# Mutating an antibody Fv against a lipoyl-binding domain-containing protein

The target was a lipoyl-binding domain-containing protein from unclassified Planctomycetota, possibly a single domain of it.

Target sequence: MTIKDRDIGIIVDRWTVPVYPPSTGRILEWYGKDYLYVRKGEPLYQFKYYVMQIKEDVPSPVTGILRIFVRADPDTDISTVTRIAEIKMDIPI

Starting Fv: VH: EVQLQQSGPELVKPGASVKISCKASGYDFTLNNMNWVKQSHGKSLEWIGDIDPETDKTSYNQKFKARATLTVDKSSSTAYMELRSLTSEDSAVYYCVKGILNKETRKITSVWGTGTTVTVSS VL: DIVMTQSPASLAVSLGQRATISCRASKSLLFLGENGLHWYQQKPGQPPKLLIYLASNLASGVPVRFSGSGSGTDFTLNIHPVEEEDVATYYCQHASKYGRTFGSGTKLEIK

Structure prediction before any mutation:
Amino acid sequence: MTIKDRDIGIIVDRWTVPVYPPSTGRILEWYGKDYLYVRKGEPLYQFKYYVMQIKEDVPSPVTGILRIFVRADPDTDISTVTRIAEIKMDIPI
Amino acid sequence: EVQLQQSGPELVKPGASVKISCKASGYDFTLNNMNWVKQSHGKSLEWIGDIDPETDKTSYNQKFKARATLTVDKSSSTAYMELRSLTSEDSAVYYCVKGILNKETRKITSVWGTGTTVTVSS
Amino acid sequence: DIVMTQSPASLAVSLGQRATISCRASKSLLFLGENGLHWYQQKPGQPPKLLIYLASNLASGVPVRFSGSGSGTDFTLNIHPVEEEDVATYYCQHASKYGRTFGSGTKLEIK
């Protein structure tokens, strides 16, 4: 069997999915924990929109390991271009 | 369906107070601030203030801050606006207003109460 | 305090044509990449309805013939094509940490 030759270079790195806020606003609370596993669709953080002070429990877009870059701060607004987190997916699961 | 039902019309004398209620249904009362807006007959709109139903934190338009008080009762999903020391200039329709996120379209809309007419007459 | 100046006070437009309504703020409304400027429609006998939020975003359930543009201090609401149901008063509003102030309104009529 020549599986060793066929398998060289087949290792696939984790896929990193960036997380941005849905709107200008503020992060009230993180439900996900830094460096821990999160599942697609589970509440990830609570966000308060600048527009009309709407609250949303924003779900995780993917399953993977969460890295938080911006901590919750109920007094400080951030823009939609702020990378607040990323989720590292395990591939090839 | 989100609805904001306000209390009925008020006829009051100058110097009195009025307390208007706004009962919310069809939505989690704590998710969005409740806003209050005044509309004088044939005139533009004025924002009075808002309240976060979860924390009771309030913000007021400076014009109304000395005379207006916003409160909520979470158990009944009802917001209240009290306006004191009324004058004829306070005769208006008063609205409660919430912003709503449509989770399917990711677009925002506003839901306005039925309106409460306050008439101040001597 | 931010003063909102809205023009014209009234506007008559033929069916199918373009209506253009202007709103000017005394200070820039740009905050963290978004303009805290909203447009409302109020039809006779009804409460106001949100049309456009953050200068250019179409509110839920609002037809695409409504559009908003502008940044900083000068903003525009466009209606094209104008339809009979668009007879209403239109208000701009800033909503920011400095407060919330409405413009004086623009009455739109057909013809």

The site centred on the target's Lys48 to Glu56 stretch, two strand segments joined by a hydrophobic loop of Tyr50, Val51 and Met52. The heavy chain (HC) met the charged strand residues, while the light chain (LC) covered that loop and others around Thr24 and Asp77. Antibody residues below carry HC or LC, and numbering runs sequentially along each chain.

Nothing was measured at the bench: all structures and outcomes were computational predictions. A script chose each mutation and applied it to the incumbent, meaning the best design so far.

## HC D52W

HC Asp52, in CDR-H2, formed salt bridges with target Lys48 and Lys55. With tryptophan there, the mutant underperformed the starting design by a wide margin in silico. No reliable pose emerged, plausibly because a bulky, neutral ring could neither fit beside the lysines nor balance their charge.

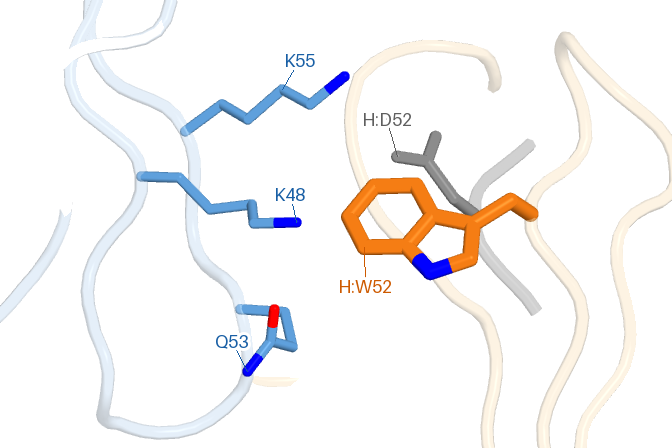
HC D52W near target Lys48, Gln53 and Lys55, with the old side chain gray, the new one orange and target residues blue. Dashes in these pictures mark polar contacts in a single prediction; the text goes by what most predictions agree on, which may be fewer bonds.

## HC D52Q

Glutamine replaced the same lysine-pairing aspartate, and this mutant underperformed too. HC Gln52 only grazed target Lys48. An amide can hydrogen bond but has no charge, so polarity alone seemed insufficient here.

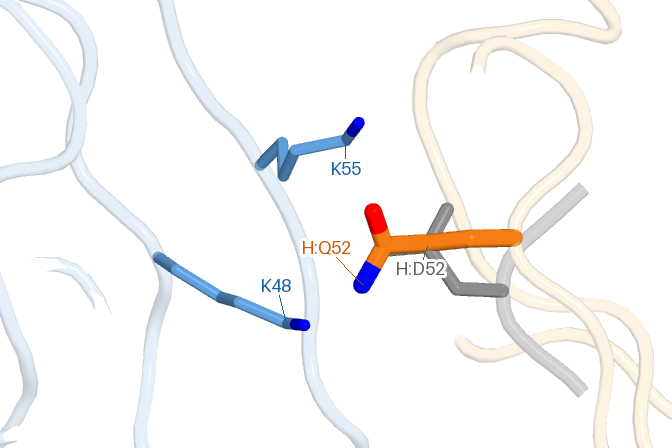
HC D52Q beside target Lys48 and Lys55.

## HC R106P

In CDR-H3, HC Arg106 hydrogen bonded to target Tyr49 and formed a salt bridge with Glu56. The incumbent outperformed the proline mutant in silico. Proline made no lasting contact with the target, and losing arginine's reach and charge was the simplest explanation.

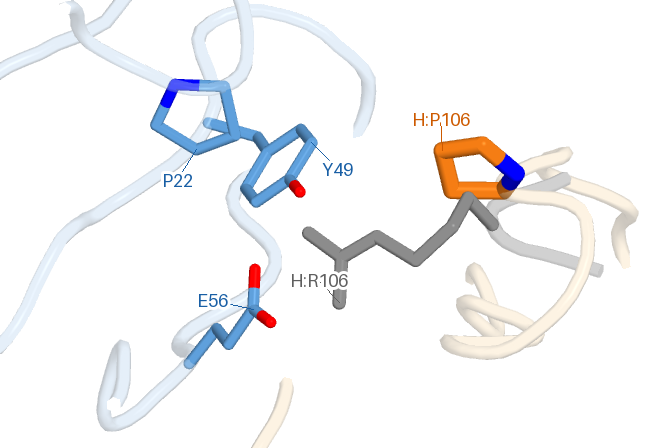
HC R106P with target Pro22, Tyr49 and Glu56.

## HC T109E

HC Thr109, also in CDR-H3, merely brushed target Met52. Changing it to glutamate made no appreciable difference. The acid found no steady partner, suggesting that one marginal side chain had replaced another.

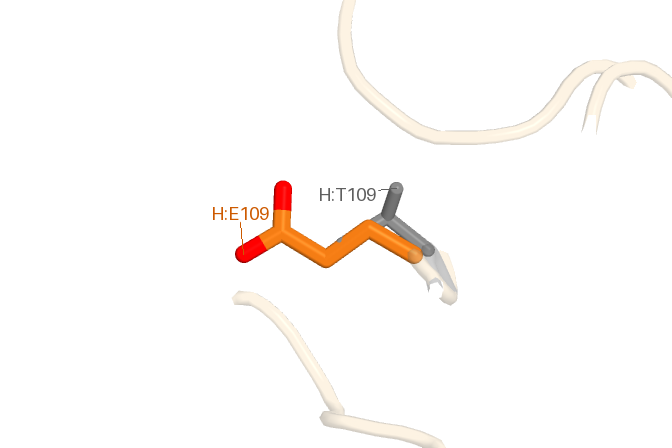
HC T109E, with no target residue near enough to draw.

## HC L101Y

HC Leu101 in CDR-H3 rested against target Glu56. The tyrosine mutant underperformed severely in silico and could not be placed on the target with confidence. A long, rigid aromatic side chain may have been too much for a space that accommodated leucine.

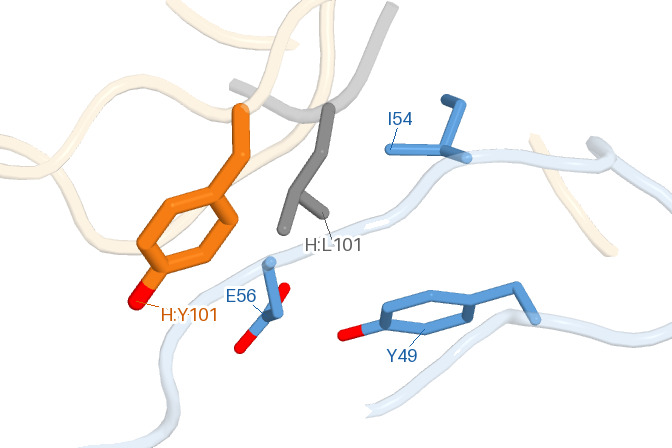
HC L101Y among target Tyr49, Ile54 and Glu56.

## HC D50N

This mutation neutralized HC Asp50, a CDR-H2 residue in glancing contact with target Gln53. The result was level with the incumbent. Asparagine kept the same faint contact, so this charge appeared dispensable, unlike that of HC Asp52.

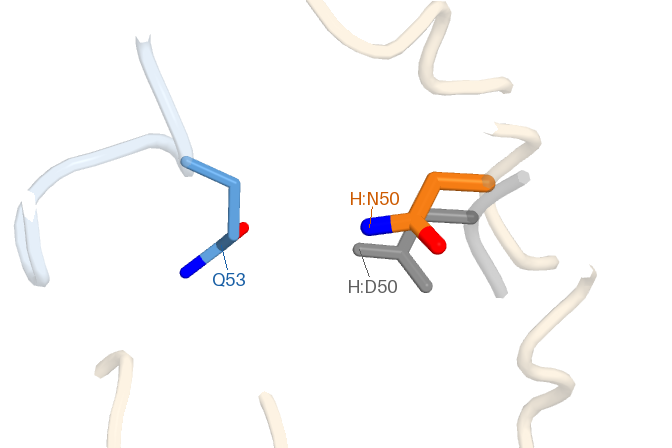
HC D50N next to target Gln53.

## HC D50T

Threonine then replaced that aspartate at the edge of target Gln53. Again, predicted performance was about unchanged. Even the faint contact disappeared, which suggested that it had contributed little.

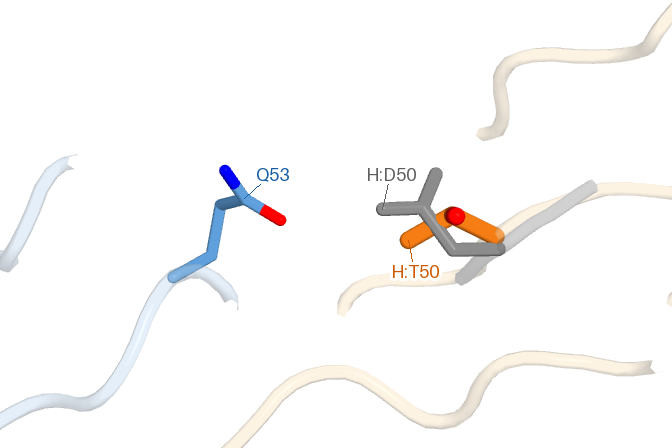
HC D50T next to target Gln53.

## HC L101F

HC Leu101, which lay against target Glu56, became phenylalanine. In silico, the mutant greatly underperformed the incumbent and gave no trustworthy pose. Because phenylalanine lacks tyrosine's hydroxyl, the size and flat shape of their shared ring became the likelier problem.

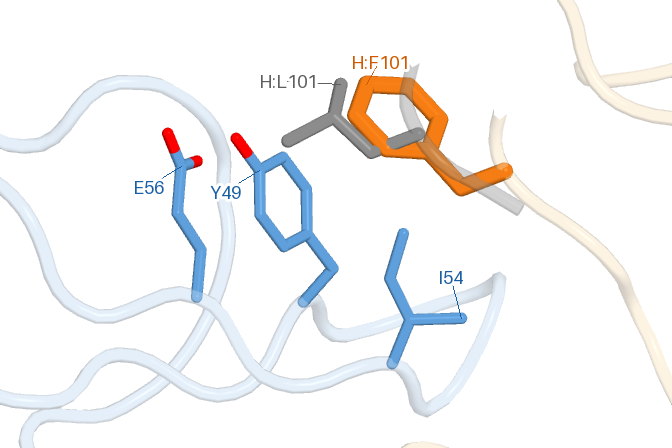
HC L101F among target Tyr49, Ile54 and Glu56.

## HC N33R

HC Asn33 in CDR-H1 hydrogen bonded to target Lys48 and sat against Gln53. Arginine here underperformed by a large margin. The binding mode was too uncertain to read contacts from, but a long cation beside target Lys48 could have brought both crowding and repulsion.

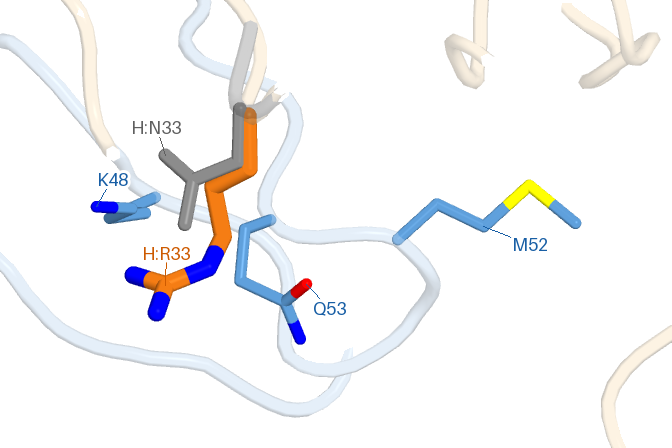
HC N33R laid onto the earlier design's pose, with target Lys48, Met52 and Gln53.

## HC D52S

Serine took the place of HC Asp52, the partner of target Lys48 and Lys55. The mutant underperformed in silico. Serine held no stable target contact, although HC Thr30 gained a backbone hydrogen bond to target Lys55. Large, medium and small neutral replacements had now all lost out, pointing to the negative charge as the useful feature.

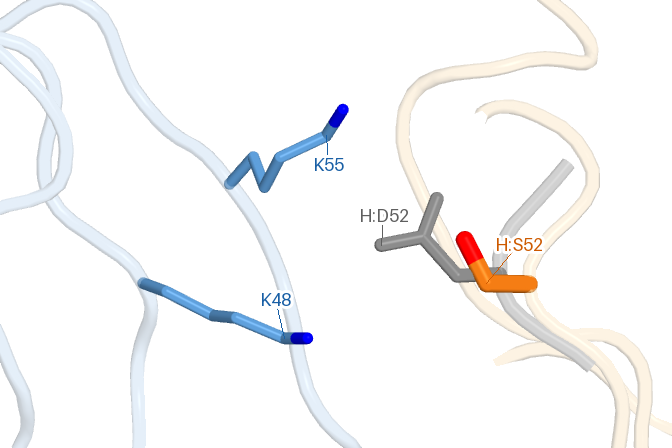
HC D52S beside target Lys48 and Lys55.

## HC S110H

HC Ser110 in CDR-H3 only skimmed target Met52. Its histidine mutant was outperformed by the incumbent and yielded no dependable pose. So slight an original contact did not explain the loss, though the position may have lacked room for a ring.

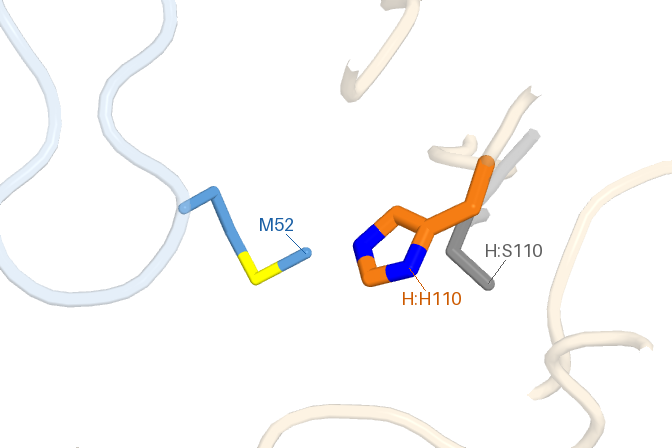
HC S110H near target Met52.

## LC E34N

LC Glu34 in CDR-L1 hydrogen bonded to target Thr24 and packed against it. Substituting asparagine led to underperformance in silico. A hydrogen bond survived but the packing did not, while LC Leu54 picked up contact with target Tyr50. Glutamate's length or charge probably mattered, and this mutation changed both.

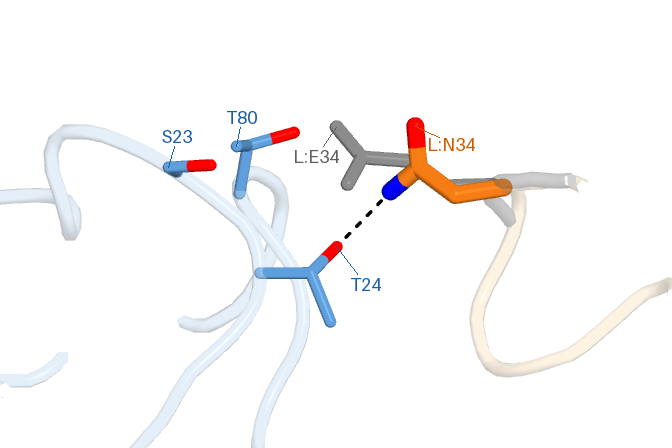
LC E34N with target Ser23, Thr24 and Thr80.

## HC N32S

HC Asn32 in CDR-H1 leaned on target Ile54. The serine mutant outperformed the starting design in silico and became the incumbent. Serine kept that contact, and neighbouring HC Leu31 now packed against target Lys55. The smaller side chain may have let the loop settle more comfortably along the strand.

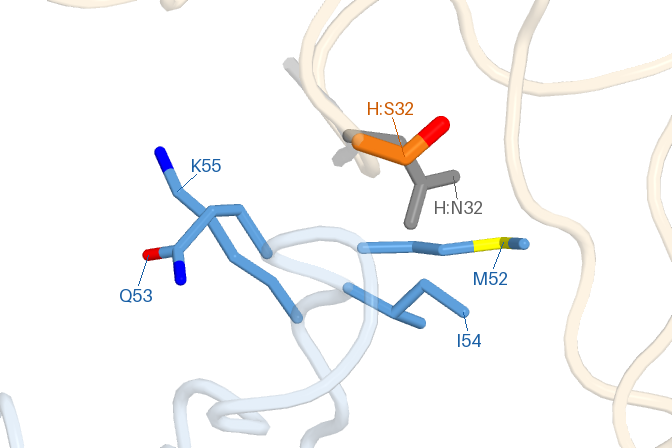
HC N32S alongside target Met52, Gln53, Ile54 and Lys55.

## HC L31D

With HC N32S carried forward, aspartate replaced HC Leu31 in CDR-H1, which touched target Lys55 and shared a backbone-to-backbone hydrogen bond with it. The mutant roughly tied the incumbent and was not kept.

The backbone bond persisted, but the packing went, as did that of LC Leu50 on target Met52. HC Asn33 gained a backbone bond with target Gln53. Position 31 seemed to work mainly through its backbone, and an acid near a lysine brought no automatic benefit.

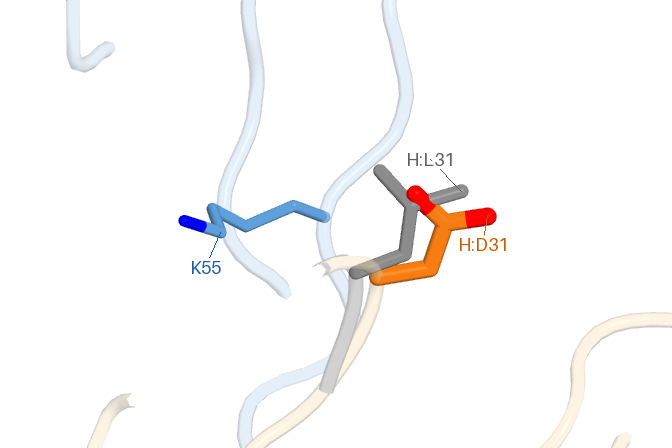
HC L31D beside target Lys55.

## HC G99I

HC Gly99 in CDR-H3 scarcely reached target Met52 and Ile54. Isoleucine neither outperformed nor underperformed it, so glycine stayed.

The new side chain packed against both residues, HC Leu101 reached target Ile54, and HC Asn33 gained a backbone bond with target Gln53. However, HC Ile108 traded target Ile54 for Met52, which LC Leu50 no longer contacted. The added bulk apparently redistributed the packing without improving it.

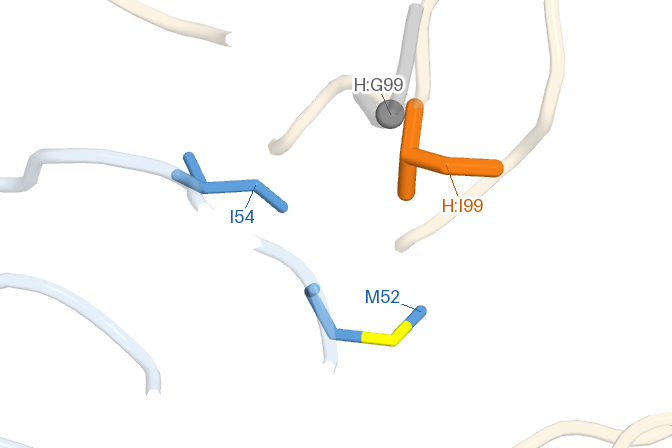
HC G99I with target Met52 and Ile54.

## HC R106I

Isoleucine replaced HC Arg106, the polar partner of target Tyr49 and Glu56. This mutant underperformed the incumbent in silico.

It just brushed Tyr49, and the salt bridge was gone. HC Asn33 gained hydrogen bonds to target Lys48 and the Gln53 backbone, while HC Leu31 and LC Leu50 lost their packing on target Lys55 and Met52, respectively. Together with the proline result, this implicated the missing arginine interactions more than any backbone effect peculiar to proline.

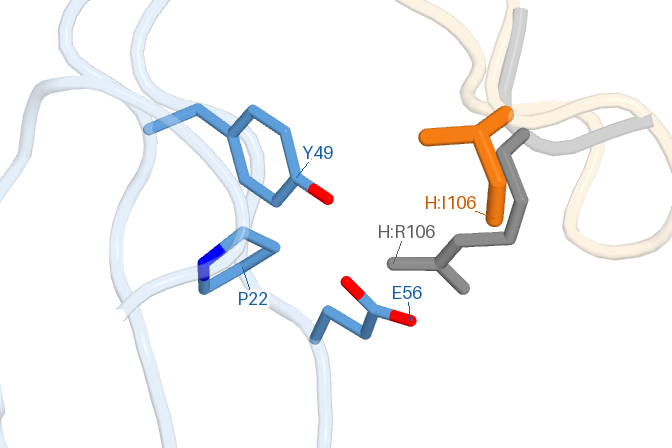
HC R106I with target Pro22, Tyr49 and Glu56.

## LC G99D

LC Gly99 in CDR-L3 had no consistent contact with the target. With aspartate there, the mutant outperformed the incumbent in silico and replaced it.

The aspartate made no steady contact either. Elsewhere, HC Thr30 gained a backbone hydrogen bond to target Lys55, and HC Asn33 bonded to target Lys48 and the Gln53 backbone. HC Asp52 lost its salt bridge to target Lys55, and HC Leu101 and LC Leu50 lost packing on target Tyr49 and Met52, respectively. Direct contacts did not explain the gain; replacing a flexible glycine may have reshaped CDR-L3 and shifted how the Fv sat.

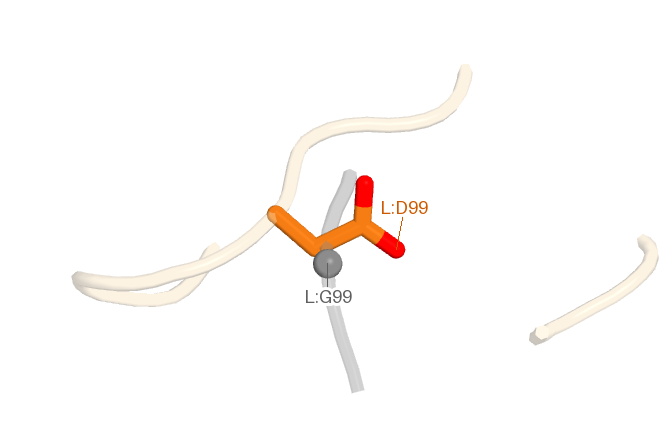
LC G99D, with no target residue near enough to draw.

## The resulting design and what this target wants

The best design combined HC N32S and LC G99D: VH: EVQLQQSGPELVKPGASVKISCKASGYDFTLSNMNWVKQSHGKSLEWIGDIDPETDKTSYNQKFKARATLTVDKSSSTAYMELRSLTSEDSAVYYCVKGILNKETRKITSVWGTGTTVTVSS VL: DIVMTQSPASLAVSLGQRATISCRASKSLLFLGENGLHWYQQKPGQPPKLLIYLASNLASGVPVRFSGSGSGTDFTLNIHPVEEEDVATYYCQHASKYDRTFGSGTKLEIK

It far outperformed the start in silico, although its predicted interface was only moderately confident.

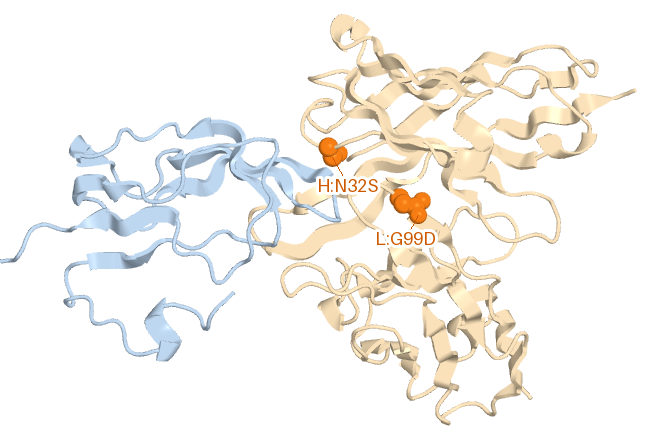
The whole final complex, with the target pale blue, the Fv pale orange and the HC N32S and LC G99D side chains as orange spheres.

The predictions favored complementary charges along the target's strands: an acid at HC 52 for Lys48, and arginine at HC 106 for Glu56 and Tyr49. HC Glu54 paired with target Lys55 but was never mutated. In CDR-H1, they favored a small serine at HC 32 against target Ile54 and a compact asparagine at HC 33, with backbone hydrogen bonds holding the loop along the strand.

Aliphatic HC Leu101 and HC Ile108 covered target Ile54 and its neighbours. Around target Thr24, glutamate was preferred to asparagine at LC 34, alongside hydrophobic LC Phe31 and LC Leu32. In the final model, LC Ser96, LC Lys97 and LC Arg100 also engaged the target's Tyr50 and Val51 loop, though none was tested. Nearby, aspartate was favored over glycine at LC 99, apparently indirectly.

The predictions argued against neutralizing HC Asp52, removing HC Arg106, or introducing aromatics at HC 101, arginine at HC 33 or histidine at HC 110. Extra charge at HC 31 or HC 109, and extra bulk at HC 99, brought no predicted benefit.